Scientist: The target is a YabP/YqfC family sporulation protein from Bacillota, a family linked to spore formation, and this sequence may be just one domain of it. The binder is a nanobody of 118 residues, numbered straight along its chain rather than by an antibody scheme.

Target sequence: MPRDVALGESIITLTGKREMMVENYKGIVEYDENKLKIKTKHGFVELEGNKFLITYLTDDEIKVTGHIQHIKLENLI

Starting nanobody: QVQLQESGGGLVQPGGSLRLSCIASGRTSSIWIIGWFRQVPGKERTFVSGIRWDRGTTLYVNSVKGRFTISRDRAKNTVYLQMNSLKPEDTAVYYCAALLEGTEFWYWGQGTQVTVSS

Here is the predicted structure of the unmutated complex.
């Protein structure tokens, strides 16, 4: 969402079909090599695919790489 | 490059507690995340909890937050999972797993069975 940076909103960045970074993530709902579901401030992002691997992790940032086949965004009002 | 040995599984009633342990050996200085996955028959291993080896940042799947606590003792190369308020849906084989810097896969232990049943 373009106006959410100043308020500490979650930021989802996709790089091709291979990588997702979530800044200010709020939790992990599910993670295995075929699925990743991350809670954000106002909703969820869900990936389906294969070979998902955490490649970067801080207190409020997570990056996962793999082969993304489907993405679902439940709205970030 | 690392070997992982779990212990502490068993049978417990709903509402009970168990503590899992995992001892790491080999190139333990390269571990950057270590933690736990679990698996029920016919399904894939799925993440439960992890801890950054150097900084101690913890990570939990939402369904176990508030009930499970991960910790580590770097002097003993050991990670622990304290599981409280156990539910039947926590029944699974629990695997210790480690992710080393520069690798593209998890190293796995042999698994320990946790059964929550009345």
């Amino acid at each position: 969402m373009p106006r959410d940076v100043a308020l500490g909103e979650s930021i989802i960045t996709l790089t091709g079909k291979r990588e997702m970074m979530v800044e200010n993530y709020k939790g992990i709902v599910e993670y295995d090599e075929n699925k990743l579901k991350i809670k954000t401030k106002h909703g969820f992002v869900e990936l389906e695919g294969n070979k998902f691997l955490i490649t970067y992790l801080t207190d409020d940032e997570i990056k996962v790489t793999g082969h993304i086949q489907h993405i679902k965004l439940e709205n970030l009002i | 490059q690392v070997q992982l040995q779990e212990s502490g599984g068993g049978l417990v009633q709903p509402g009970g507690s168990l503590r899992l342990s995992c001892i790491a050996s080999g190139r333990t200085s390269s571990i950057w995340i270590i933690g736990w996955f679990r698996q029920v028959p016919g399904k894939e291993r799925t993440f439960v909890s992890g801890i950054r080896w150097d900084r101690g940042t913890t990570l939990y799947v939402n369904s176990v937050k508030g009930r499970f606590t991960i910790s580590r003792d770097r002097a003993k190369n050991t990670v622990y999972l304290q599981m409280n308020s156990l539910k039947p849906e926590d029944t699974a084989v629990y695997y210790c797993a480690a992710l080393l810097e520069g690798t593209e896969f998890w190293y796995w232990g042999q698994g320990t069975q946790v059964t929550v049943s009345s």

Where does the nanobody sit?

Colleague: Mostly on two stretches of target strand, Lys26 to Asp32 and Leu53 to Leu57, plus nearby loop residues such as Tyr25, Glu33, Thr58 and Asp59. Everything here, structures and verdicts on binding alike, is inferred by computation; nothing has been measured.

In the starting model, the binder's Trp32 and Ile33 (CDR1) cover target Ile54 to Leu57. Its Leu59 (CDR2) packs against target Tyr25, Ile28 and Leu57, while Leu99 and Trp106 (CDR3) meet target Leu53. Framework residues Thr46 and Phe47 hydrogen-bond to target Tyr31. One awkward spot is binder Glu44, close to target Asp32 and Glu33, which are also negative.

Scientist: The first variant pairs isoleucine 33 to valine with leucine 99 to alanine. Does it show enhanced affinity over the starting design?

Colleague: No, predicted affinity is greatly diminished, so the starting design stays the working design. Ile33 packs on target Leu57 and Leu99 on target Leu53; with both trimmed, the model no longer settles on a reliable placement. Lost nonpolar bulk is a plausible reason, but the pair can't be split into individual effects.

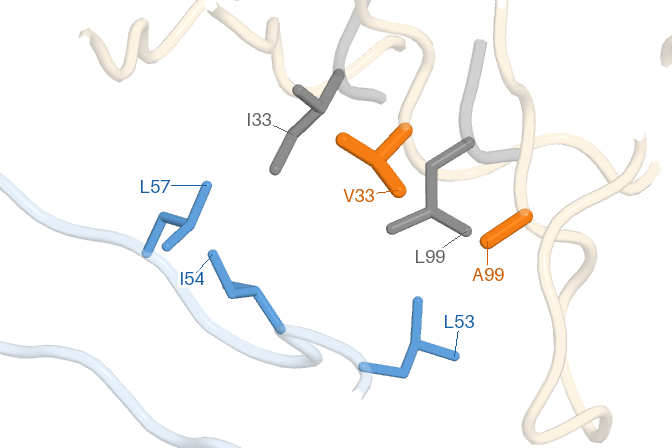
Binder substitutions leucine 99 to alanine and isoleucine 33 to valine, old side chains gray and new ones orange, with target Leu53, Ile54 and Leu57 in blue. These views use one predicted model apiece and draw its polar contacts as dashes; the text goes by what most predictions agree on, which may be fewer bonds.

Scientist: What happens to binding with leucine 59 to alanine, in CDR2?

Colleague: It likely goes down, and by a lot; the working design is unchanged. Leu59 reaches target Tyr25, Ile28 and Leu57, and the alanine variant has no dependable pose. Alanine is probably too small to fill the space among those three residues.

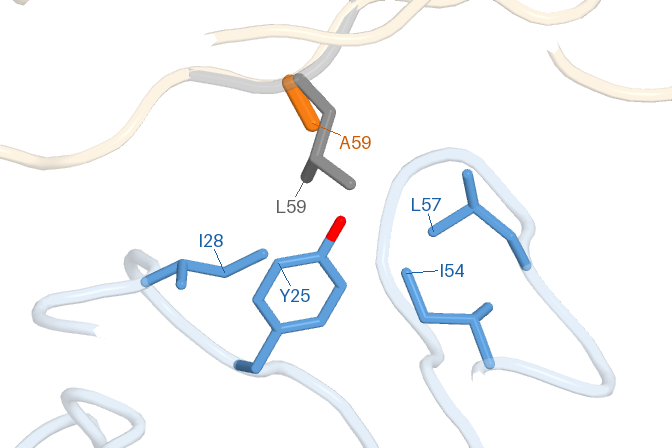
Binder leucine 59 to alanine, laid onto the earlier design's pose, with target Tyr25, Ile28, Ile54 and Leu57.

Scientist: True or false: leucine 59 to tyrosine would outperform the working design in binding the target.

Colleague: False, it is predicted to underperform badly, and Leu59 stays. The leucine's contacts with target Tyr25, Ile28 and Leu57 give way to an unsettled prediction. Tyrosine is larger and carries a polar hydroxyl, either of which may suit this greasy spot poorly.

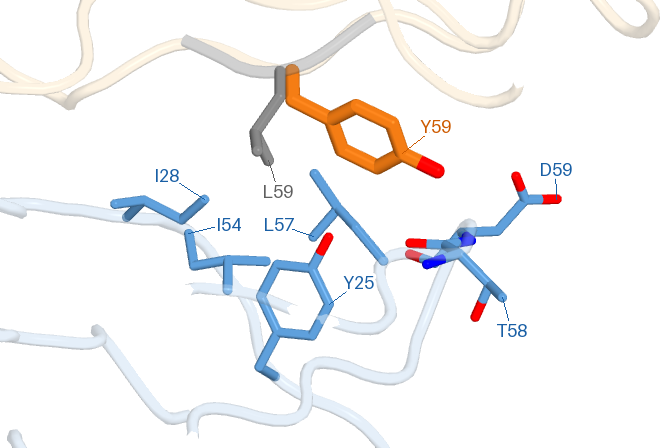
Binder leucine 59 to tyrosine, with target Tyr25, Ile28, Ile54, Leu57, Thr58 and Asp59.

Scientist: Does leucine 99 to isoleucine, in CDR3, strengthen how the binder holds onto the target?

Colleague: Yes, it is predicted to strengthen binding, and Ile99 joins the working design. Both side chains pack on target Leu53. Elsewhere, binder Thr57 now packs on target Thr58. Isoleucine is as nonpolar as leucine but differently branched, so shape may matter, though the contacts alone don't settle it.

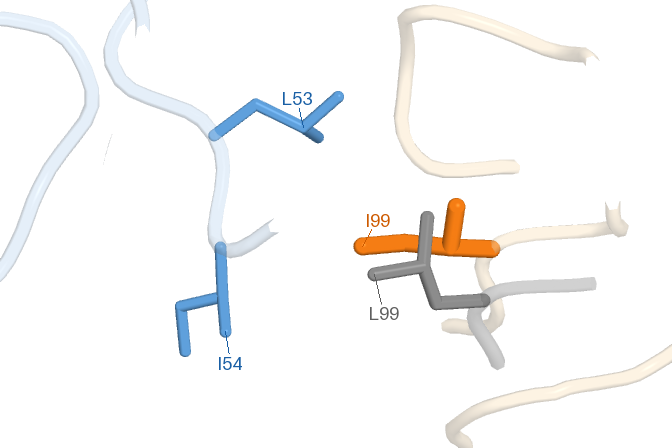
Binder leucine 99 to isoleucine, with target Leu53 and Ile54.

Scientist: With Ile99 in place, does the threonine 57 to serine variant show enhanced affinity?

Colleague: No, its computed affinity is much diminished, and Thr57 stays. Thr57, in CDR2, packs on target Thr58; with serine, no trustworthy arrangement emerges. Serine keeps the hydroxyl but lacks threonine's methyl group, so the missing nonpolar contact may be what hurts.

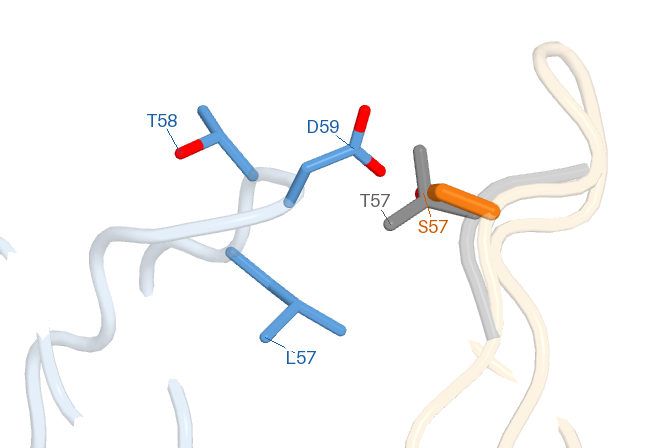
Binder threonine 57 to serine, laid onto the earlier design's pose, with target Leu57, Thr58 and Asp59.

Scientist: What happens to binding when leucine 59 to tyrosine comes together with isoleucine 99 to glutamine?

Colleague: It likely goes down sharply, so neither substitution is kept. Leu59 packs on target Tyr25, Ile28 and Leu57, and Ile99 on target Leu53; the double variant leaves both positions without a clear pose. Glutamine puts a polar group against a nonpolar leucine, a likely mismatch, but its share of the loss can't be separated from tyrosine's.

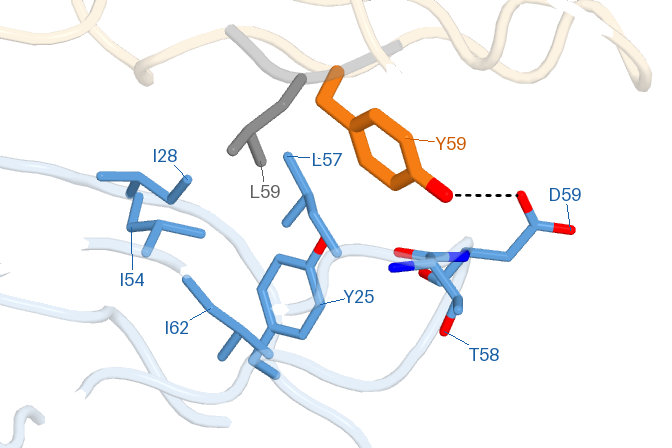
Binder leucine 59 to tyrosine, with target Tyr25, Ile28, Ile54, Leu57, Thr58, Asp59 and Ile62.

Scientist: True or false: leucine 59 to phenylalanine, which has no hydroxyl, would outperform the working design.

Colleague: False, it is expected to fall far short, and Leu59 remains. Once more the contacts with target Tyr25, Ile28 and Leu57 are replaced by an uncertain placement. As phenylalanine is fully nonpolar, polarity can't be the trouble here; the size or shape of the ring is the likelier one.

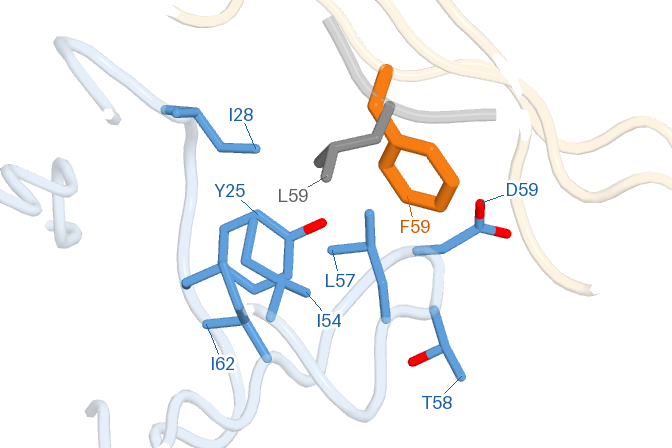
Binder leucine 59 to phenylalanine, with target Tyr25, Ile28, Ile54, Leu57, Thr58, Asp59 and Ile62.

Scientist: Does glutamate 104 to tryptophan, in CDR3, strengthen the hold on the target?

Colleague: No, binding is predicted to get much weaker, and Glu104 stays. That glutamate makes only slight contact with target Leu53, so little was there to lose, yet the tryptophan variant gives no firm pose. The contacts don't explain it; the large ring may simply be hard to accommodate.

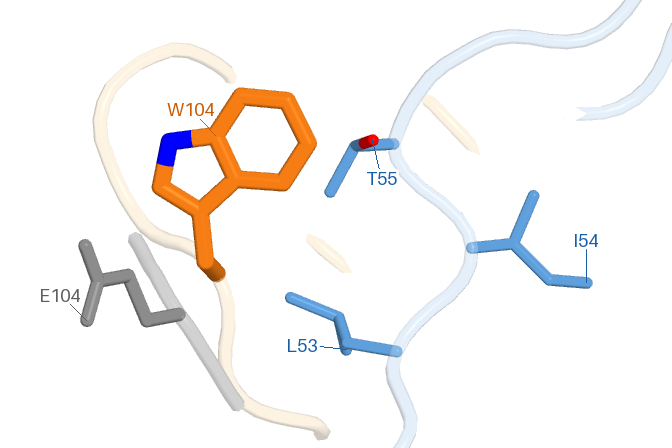
Binder glutamate 104 to tryptophan, laid onto the earlier design's pose, with target Leu53, Ile54 and Thr55.

Scientist: Does the isoleucine 99 to phenylalanine variant show enhanced affinity over the working design?

Colleague: No, modelled affinity is far lower, and Ile99 is retained. Ile99 packs on target Leu53, whereas the phenylalanine variant can't be placed with any assurance. Both side chains are nonpolar, so the bulkier aromatic ring is the likely problem.

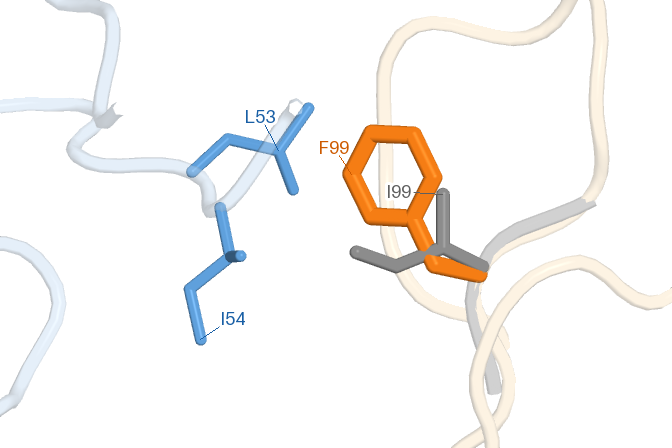
Binder isoleucine 99 to phenylalanine, laid onto the earlier design's pose, with target Leu53 and Ile54.

Scientist: What happens to binding when threonine 57 to valine is combined with phenylalanine 105 to methionine?

Colleague: It likely goes up, and both substitutions enter the working design. Thr57 packs on target Thr58; Val57 keeps that contact and adds target Leu57. Position 105, in CDR3, only grazes target Leu53 before and after. Valine's extra nonpolar contact is a reasonable explanation, but methionine's contribution is not isolated.

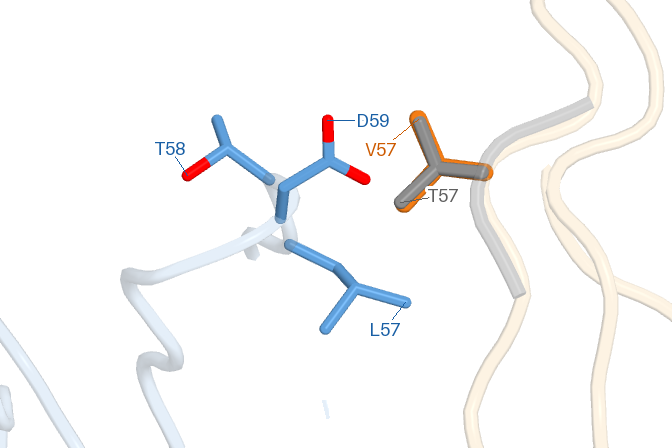
Binder threonine 57 to valine, with target Leu57, Thr58 and Asp59.

Scientist: True or false: returning isoleucine 99 to leucine would outperform this newer working design.

Colleague: False, it is predicted to underperform, though the pose survives, and Ile99 stays. Leu99 still packs on target Leu53, and binder Ile33 gains contact with target Ile54, but binder Trp106 no longer packs on target Leu53. That lost neighbour contact may outweigh the gain. The preference for isoleucine matches the earlier comparison.

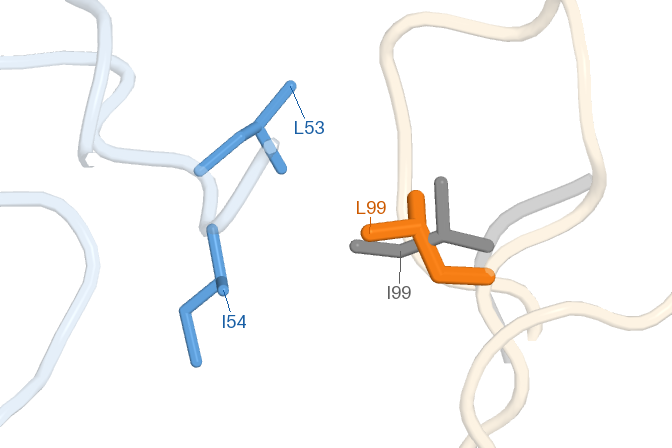
Binder isoleucine 99 to leucine, with target Leu53 and Ile54.

Scientist: Does arginine 52 to tyrosine, together with leucine 59 to valine, strengthen how the binder holds on?

Colleague: No, binding is predicted to become far weaker, and both original residues stay. Arg52, in CDR2, packs on target Leu57 and its side chain hydrogen-bonds to that residue's backbone; Leu59 packs on target Tyr25, Ile28 and Leu57. The double variant yields no convincing pose. Losing arginine's charge and some of leucine's bulk could both matter, and the two can't be told apart.

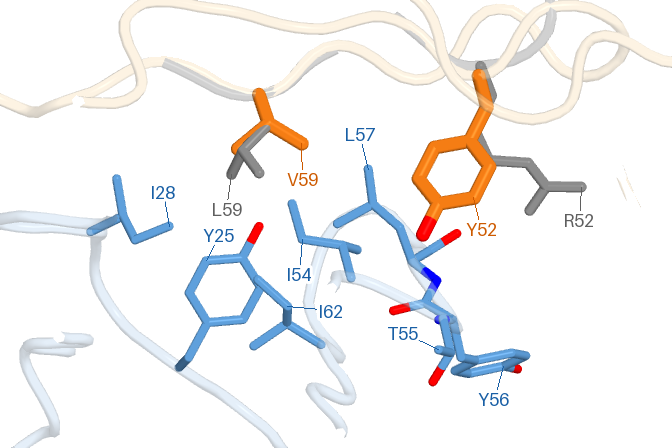
Binder leucine 59 to valine and arginine 52 to tyrosine, laid onto the earlier design's pose, with target Tyr25, Ile28, Ile54, Thr55, Tyr56, Leu57 and Ile62.

Scientist: Leucine 59 to phenylalanine comes up again, now alongside Val57 and Met105. Does it show enhanced affinity this time?

Colleague: No, predicted affinity is again heavily diminished, and Leu59 stays. The leucine's contacts with target Tyr25, Ile28 and Leu57 are the same as before, and the phenylalanine variant still finds no settled position. The changed neighbours don't rescue the ring, which fits the idea that it is a poor match in size or shape.

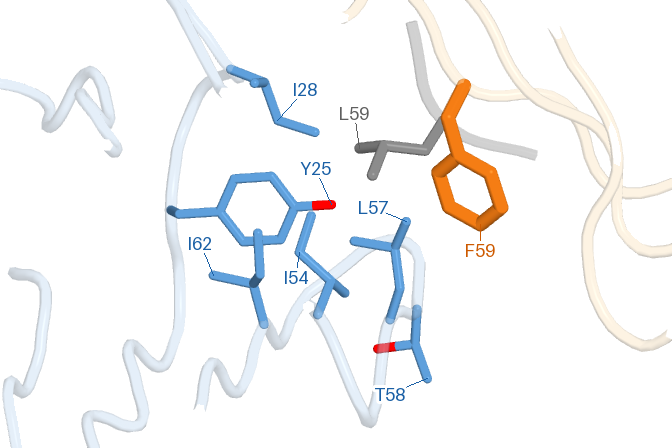
Binder leucine 59 to phenylalanine, with target Tyr25, Ile28, Ile54, Leu57, Thr58 and Ile62.

Scientist: What happens to binding with tryptophan 32 to phenylalanine, in CDR1?

Colleague: It likely goes up, so Phe32 joins the working design. Phenylalanine keeps all of tryptophan's packing, on target Ile54, Thr55 and Tyr56. Around it, binder Ile33 and Ile99 both gain target Ile54, and the side chain of binder Glu44 hydrogen-bonds to the backbone of target Glu33. In exchange, Arg52 stops packing on target Leu57, and Asn62 loses its packing on target Gly27 and a side-chain hydrogen bond to the backbone of target Ile28. The smaller ring may let the neighbours sit closer.

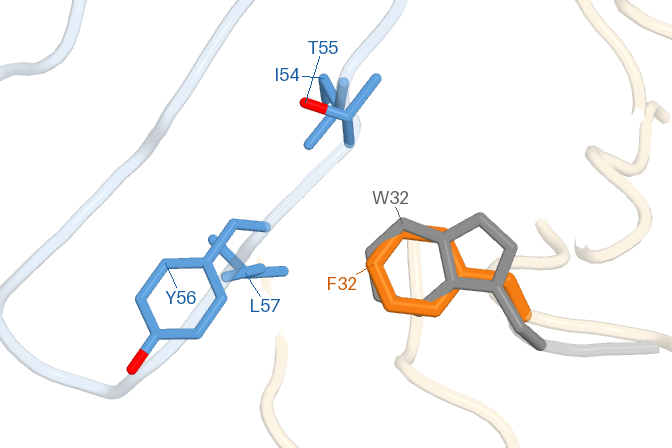
Binder tryptophan 32 to phenylalanine, with target Ile54, Thr55, Tyr56 and Leu57.

Scientist: True or false: phenylalanine 32 to isoleucine would outperform the working design.

Colleague: False, it is predicted to do much worse, and Phe32 stays. Ile32 keeps no lasting contact with target Ile54, Thr55 or Tyr56. Ile99 also loses target Ile54, and Glu44 its hydrogen bond to target Glu33, while Asn62 regains its side-chain bond to target Ile28. Isoleucine is nonpolar too, so the missing aromatic ring is the probable cause.

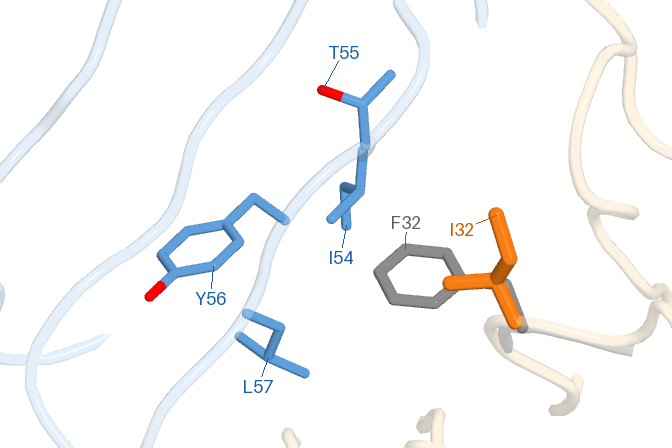
Binder phenylalanine 32 to isoleucine, with target Ile54, Thr55, Tyr56 and Leu57.

Scientist: Does tryptophan 106 to threonine, in CDR3, strengthen the hold on the target?

Colleague: No, binding is expected to weaken greatly, and Trp106 is kept. Trp106 packs on target Tyr31 and Leu53 and hydrogen-bonds to Tyr31; Thr106 only brushes Leu53. Asn62 regains contacts with target Gly27 and Ile28, but Ile99 loses target Ile54 and Glu44 its bond to target Glu33. Threonine is probably too small to replace the broad aromatic surface.

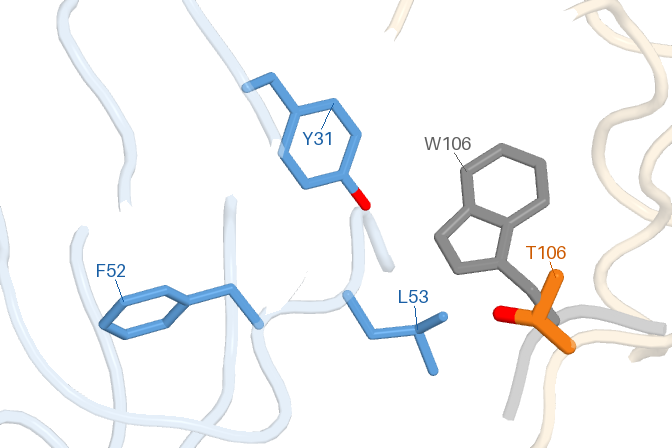
Binder tryptophan 106 to threonine, with target Tyr31, Phe52 and Leu53.

Scientist: So which design finishes best?

Colleague: The one carrying Phe32, Val57, Ile99 and Met105, predicted to bind far better than the starting nanobody.

Final nanobody: QVQLQESGGGLVQPGGSLRLSCIASGRTSSIFIIGWFRQVPGKERTFVSGIRWDRGVTLYVNSVKGRFTISRDRAKNTVYLQMNSLKPEDTAVYYCAAILEGTEMWYWGQGTQVTVSS

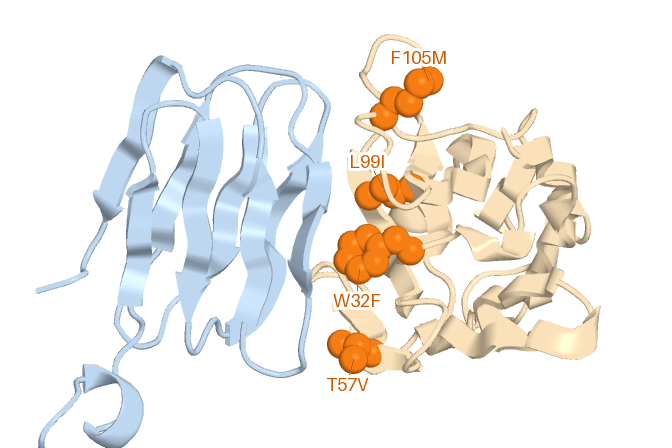
The whole final complex, target in pale blue and binder in pale orange, with the side chains that differ from the start shown as orange spheres.

Scientist: What does this target want from a binder?

Colleague: The predictions favor a snug, mostly nonpolar surface with aromatics in particular places. Position 59 needs leucine: alanine, tyrosine and phenylalanine all fail there, and valine fails in a pair. Position 99 favors isoleucine over leucine against target Leu53 and Ile54, and phenylalanine is predicted to be much worse; alanine and glutamine also do badly, though only in company.

At position 32 an aromatic is favored, phenylalanine above tryptophan, and isoleucine is a poor substitute. Position 106 calls for tryptophan, at least over threonine. At 57, a small side chain with a methyl group to offer looks right: threonine beats serine, and valine looks better still, with the doubt that it arrives alongside Met105.

The predictions also advise against tryptophan at 104, and give reason for caution in changing Ile33 or Arg52, each tested only in a pair. Glu44 remains a mixed case: it gains a hydrogen bond to target Glu33 but still sits near negative charge, and no variant tests it.